# A helical minibinder for a Hyphomonas PadR family regulator

The starting design is a 65-residue helical minibinder that meets its target, a PadR family transcriptional regulator from Hyphomonas, through helices 1 and 3.

Target sequence: MAMEQHTIRVTGQTLKVLSFLLEKHPEPVSGADIINSKRILSGTLYPLLDRLATYGLLSSRWEDVDPSVVKRPRKRLYKMTADGVHRASQILQEHGIAIKSSPSRHNAPVEDG

Starting design: SEETLELWLATDALILYNEIEKGDGKAKRARRRLLRVLKILKKMAERGRPQARETFEFYQKALAQ

The predicted pose of the binder on its target:
Amino acid sequence: MAMEQHTIRVTGQTLKVLSFLLEKHPEPVSGADIINSKRILSGTLYPLLDRLATYGLLSSRWEDVDPSVVKRPRKRLYKMTADGVHRASQILQEHGIAIKSSPSRHNAPVEDG
Amino acid sequence: SEETLELWLATDALILYNEIEKGDGKAKRARRRLLRVLKILKKMAERGRPQARETFEFYQKALAQ
């Protein structure tokens, strides 16, 4: 039975991004963190993050810092939604990828946004 | 989308600025590329993108040193 299942085209780049986000969950990450870890070009990464957010797998927010104190502009931070953790775990398992997340991920997500 | 391009260019600006700060043999090329990124961000800021303005103003000031 179909499906109003939002199908995500799963590429190798998608798997890299989902794996990193799951590994860091529940810690939010920036796009630069993903690029530094996974060698993904920014022009490939940001359209992908936008699609994942549109499909409800992640959310994002601006970090809460003063740019003059940290000596840089604010970064956009990304975090998996609860639904995203579940769906990404299934995708990675279907592609034979081990998930190196914390074994005690017991807590519900505490914030929206 | 314009937000996606804004985030993409902000990340490129960060990467390029870090290359300039390293001061190695790539710094002149990184500076030239960063100026091109900032030209695009300036146009986005003029169209009312406040995060593009924040990025543009920060790096323009940083490069003026």

Binder helix 1 lies against the target's helical residues Ser42, Gly43, Tyr46 and Pro47 and reaches the strand residues Trp62 and Arg76. Helix 3 also touches Trp62 and covers the target loop from Lys71 to Arg74. All structures and binding effects here are computed, and only experiments could confirm them.

Each mutant is compared with the working design, the best one up to that point. Mutations always refer to the binder.

## The edges of the interface

T4Y replaces Thr4, which rests on the target's Tyr46 and Pro47 near the start of helix 1. The calculation disfavors it. Tyr4 instead touches and hydrogen bonds to the target's Asp50, while the binder's Trp8 loses Tyr46. The new bond apparently cannot repay the lost packing.

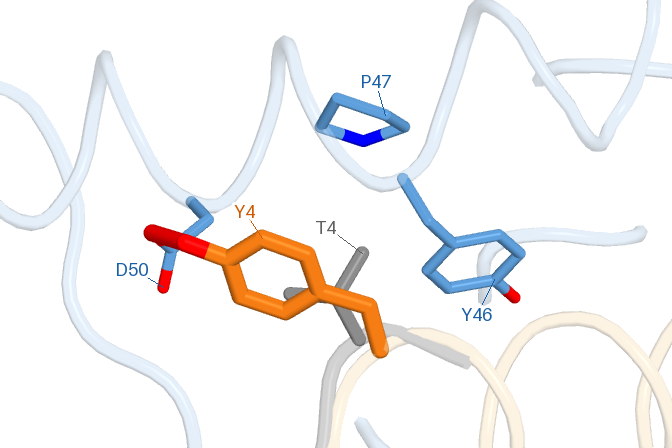
T4Y beside Tyr46, Pro47 and Asp50, with the old side chain gray, the new one orange and target residues blue. In every panel, a dashed line is a polar contact in that particular model; some don't hold up in repeat predictions, and the text doesn't count them.

Further along helix 1, N18E changes an asparagine with no steady target contact. This mutant is favored and becomes the working design. Glu18 has no steady partner either, though the binder's Thr11 now touches the target's Ala32. Longer-range attraction to the target's lysine- and arginine-rich loop may explain the gain.

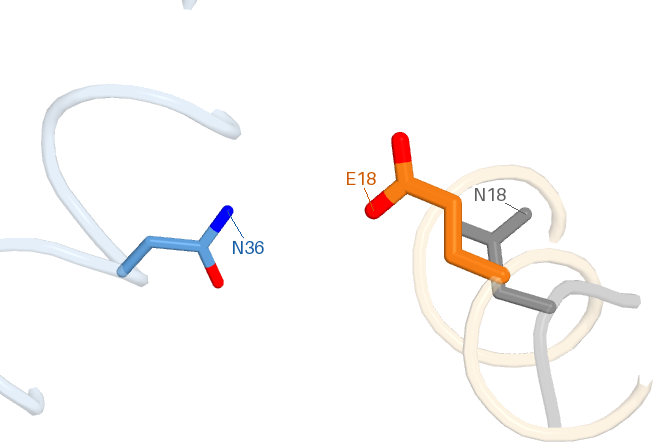
N18E with the target's Asn36.

In helix 3, F58Y adds a hydroxyl to the ring that lies on the target's Lys71, Arg72 and Pro73. The calculation sees little difference, so Phe58 stays. Tyr58 keeps that packing and hydrogen bonds to the Lys71 backbone, which suggests that the ring matters more than the added bond.

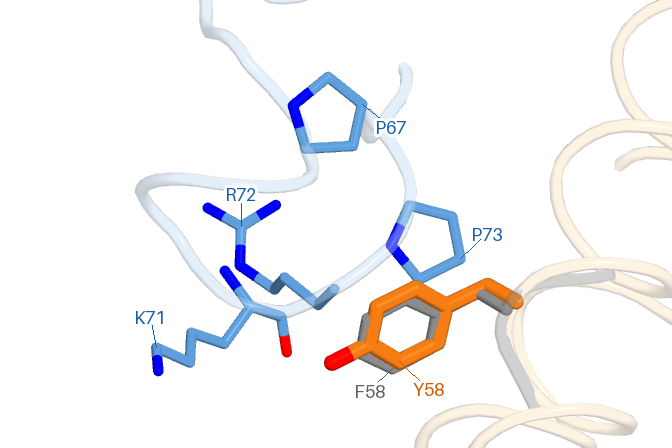
F58Y with the target's Pro67, Lys71, Arg72 and Pro73.

T4E puts a negative charge where Thr4 meets the target's Tyr46 and Pro47. It is disfavored. Glu4 loses both contacts and sits close to the target's Asp50, where repulsion is likely. Like tyrosine, it gives up the packing that compact threonine provides.

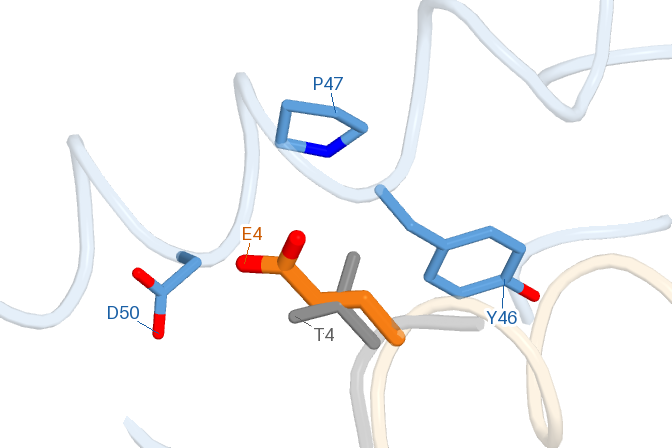
T4E with the target's Tyr46, Pro47 and Asp50.

E18R reverses the charge of Glu18, which has no steady contact with the target. The calculation disfavors the reversal. Arg18 comes near the target's Lys75, also positive, supporting the idea that this position senses the loop's charge.

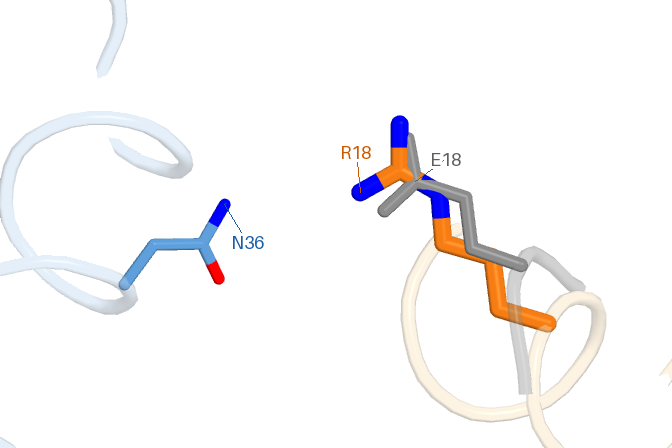
E18R with the target's Asn36.

## Along helix 1

T11M replaces Thr11, which touches the target's Ala32 and Tyr46 and hydrogen bonds to the latter. The mutant is strongly disfavored. The calculation cannot place it reliably on the target, so there are no new contacts to interpret. Flexible methionine may be a poor substitute for the short, branched threonine.

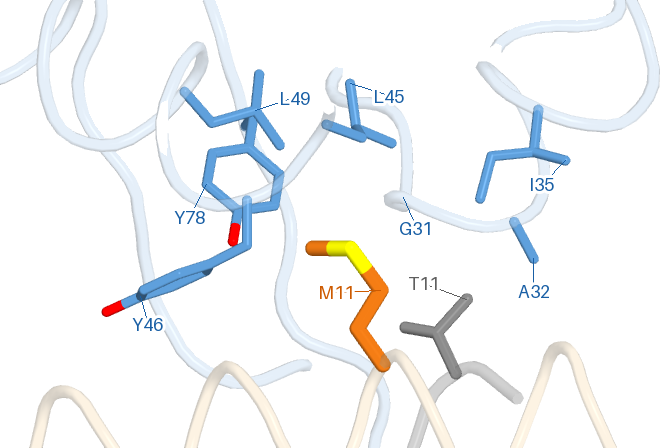
T11M among target residues including Gly31, Ala32, Ile35 and Tyr46.

E18M removes the charge from Glu18, a side chain without a steady target partner. This too is disfavored. Met18 finds nothing to pack against, so it probably sacrifices an electrostatic benefit for no return.

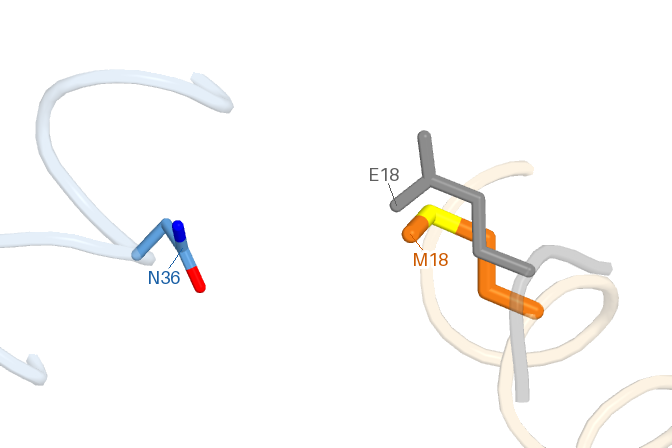
E18M with the target's Asn36.

T11Y puts an aromatic ring in place of Thr11, with its Ala32 contact and its hydrogen bond to the target's Tyr46. The result is about even, and threonine is kept. Tyr11 lacks that bond but spreads over the target's Ala32, Ile35, Ser42 and Tyr46. Elsewhere, the binder's Glu3 gains a salt bridge to Arg76 and its Ile15 loses Ile35. These changes may balance out, and they suggest that neither bulk nor the missing bond alone explains the methionine result.

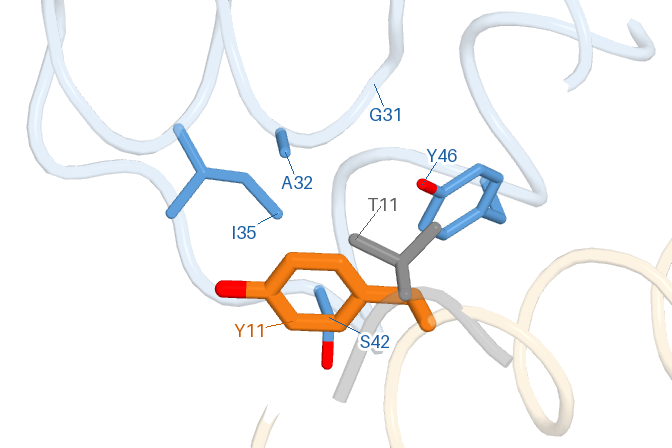
T11Y with the target's Gly31, Ala32, Ile35, Ser42 and Tyr46.

D12H alters Asp12, which hydrogen bonds to the target's Ser42. The calculation disfavors histidine here. His12 still bonds to Ser42, but the binder's Trp8, one turn away, loses its hold on Ser42 and Gly43. The ring may unsettle its neighbor, or the lost negative charge may matter.

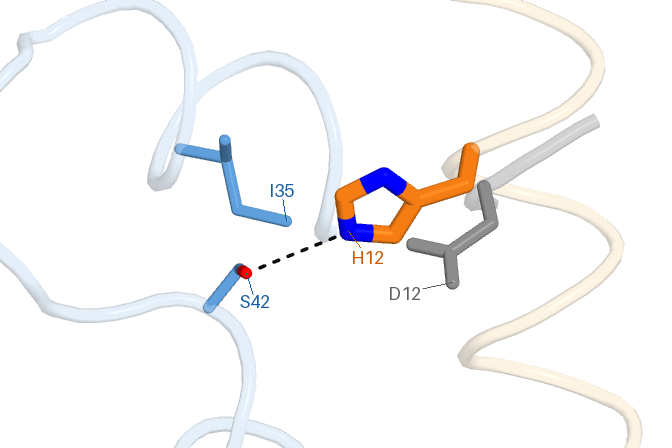
D12H with the target's Ile35 and Ser42.

L7F enlarges Leu7, which sits among the target's Tyr46, Trp62 and Arg76. It is heavily disfavored. Phe7 keeps Trp62 and Arg76 but loses Tyr46, while the binder's Thr4 leaves Tyr46 and Pro47 and its Trp8 stops bonding to Ser42. New contacts appear elsewhere along helix 1, suggesting that the rigid ring shifts the helix into a poorer fit.

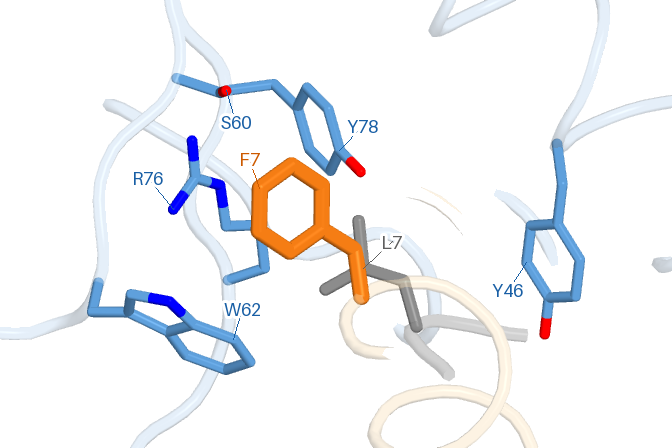
L7F with the target's Tyr46, Ser60, Trp62, Arg76 and Tyr78.

## Around the target's loop and strands

E54K reverses the charge of Glu54 in helix 3, which touches the target's Pro73 and engages Arg74 through a salt bridge and a hydrogen bond to its backbone. The calculation is roughly indifferent, and Glu54 remains. Lys54 makes no steady contact, and the binder's Thr55 loses Pro73. The contacts do not explain this tolerance, although exposed salt bridges often contribute little because water competes for both partners.

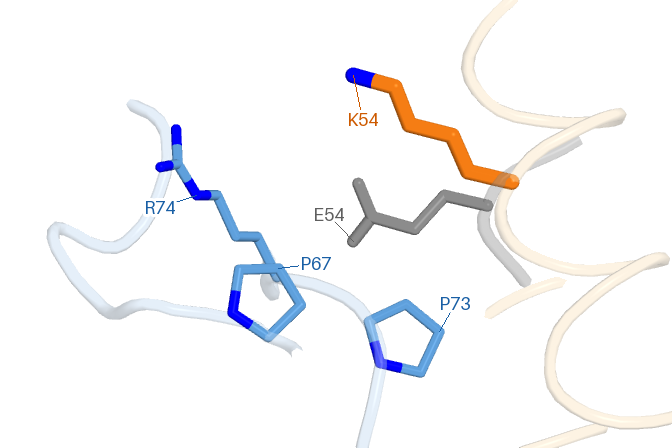
E54K with the target's Pro67, Pro73 and Arg74.

E18D shortens Glu18, which has no lasting target contact. The outcome is essentially unchanged, so glutamate stays. Asp18 also lacks a partner. With both acids ahead of asparagine, methionine and arginine, charge seems more important here than length.

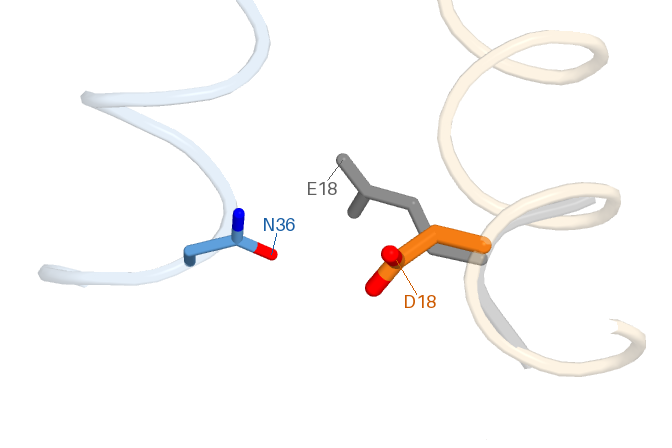
E18D with the target's Asn36.

A10I enlarges Ala10, a helix 1 residue with no steady target contact. The calculation favors it, and Ile10 joins Glu18 in the working design. Isoleucine only grazes the target's Trp62 and Arg74, but the binder's Leu14 gains Pro73 and its Glu54 packs against Arg74, while its Trp8 loses Tyr46. The added hydrophobic bulk may help seat the binder against the strand and loop.

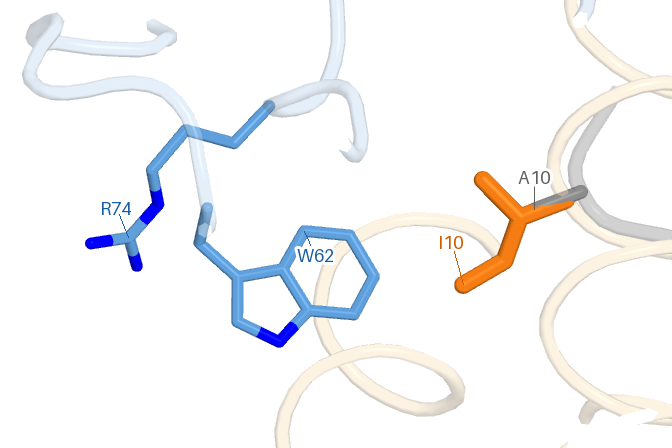
A10I with the target's Trp62 and Arg74.

## Helix 2 and the rim of the site

K28R swaps one positive residue for another in helix 2, where Lys28 makes no steady target contact. The calculation shows no real preference, and lysine is retained. Arg28 also stays clear of the target, consistent with a conservative change away from the interface.

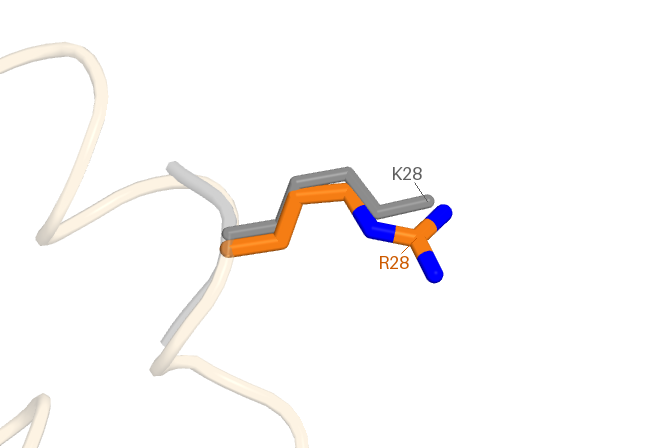
K28R, with no target residue near enough to draw.

W8Q replaces Trp8 in helix 1, which lies on the target's Ser42 and Gly43 and hydrogen bonds to Ser42. This mutation is favored and is carried forward. Gln8 touches the same residues without the hydrogen bond. The contacts give no clear reason for the gain, but a smaller polar side chain may suit this patch better than a large ring.

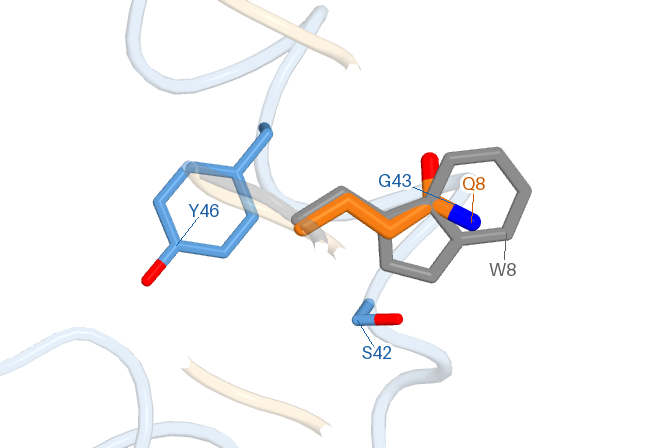
W8Q with the target's Ser42, Gly43 and Tyr46.

F58R exchanges the ring lying on the target's Lys71, Arg72 and Pro73 for a long, positive side chain. The calculation disfavors it by a wide margin and finds no dependable binding arrangement. Since tyrosine is tolerated, the likely causes are lost aromatic packing and repulsion from the basic loop, which this mutant cannot separate.

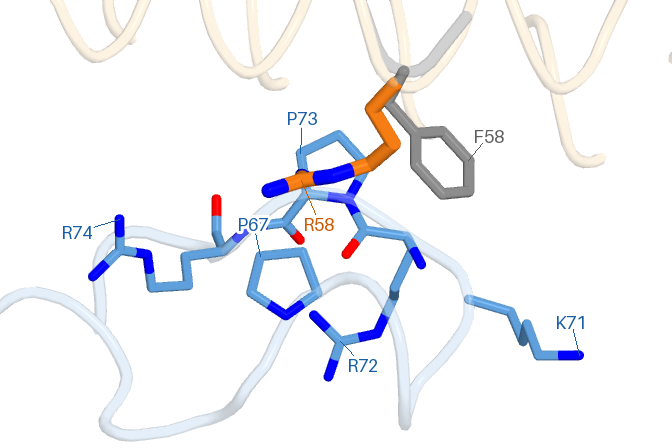
F58R laid onto the working design's pose, with the target's Pro67, Lys71, Arg72, Pro73 and Arg74.

Q51A trims Gln51 in helix 3, which touches the target's Trp62. The effect is about neutral, so Gln51 stays. Ala51 still reaches Trp62, suggesting that the amide adds little.

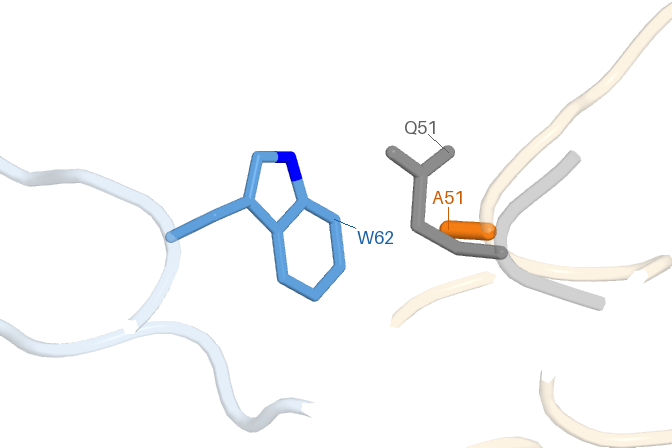
Q51A with the target's Trp62.

## What the target wants from a binder

The best design carries W8Q, A10I and N18E. The calculation favors it over the start by a large margin and models its interface with confidence.

Final design: SEETLELQLITDALILYEEIEKGDGKAKRARRRLLRVLKILKKMAERGRPQARETFEFYQKALAQ

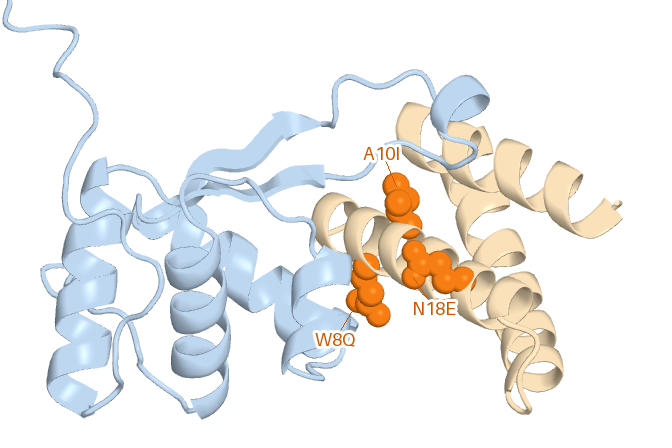
The final complex, with the target pale blue, the binder pale orange and side chains that differ from the start as orange spheres.

The predictions favor a helix 1 that fits closely around the target's Tyr46. On the binder, that means compact threonine at position 4, leucine at 7, and threonine at 11, where tyrosine also works. They prefer glutamine to tryptophan at 8 and aspartate to histidine at 12, both beside the target's Ser42, and isoleucine to alanine at 10, beside Trp62.

Near the target's basic loop, the predictions favor an aromatic ring at binder position 58 and an acidic residue at 18, even though the latter makes no steady contact. Positions 28, 51 and 54 tolerate the substitutions tried.

The largest predicted penalties come from phenylalanine at 7, methionine at 11 and arginine at 58. Tyrosine or glutamate at 4, and neutral or positive residues at 18, are also best avoided. Here the calculation appears to reward fit and suitable charge more than additional hydrogen bonds.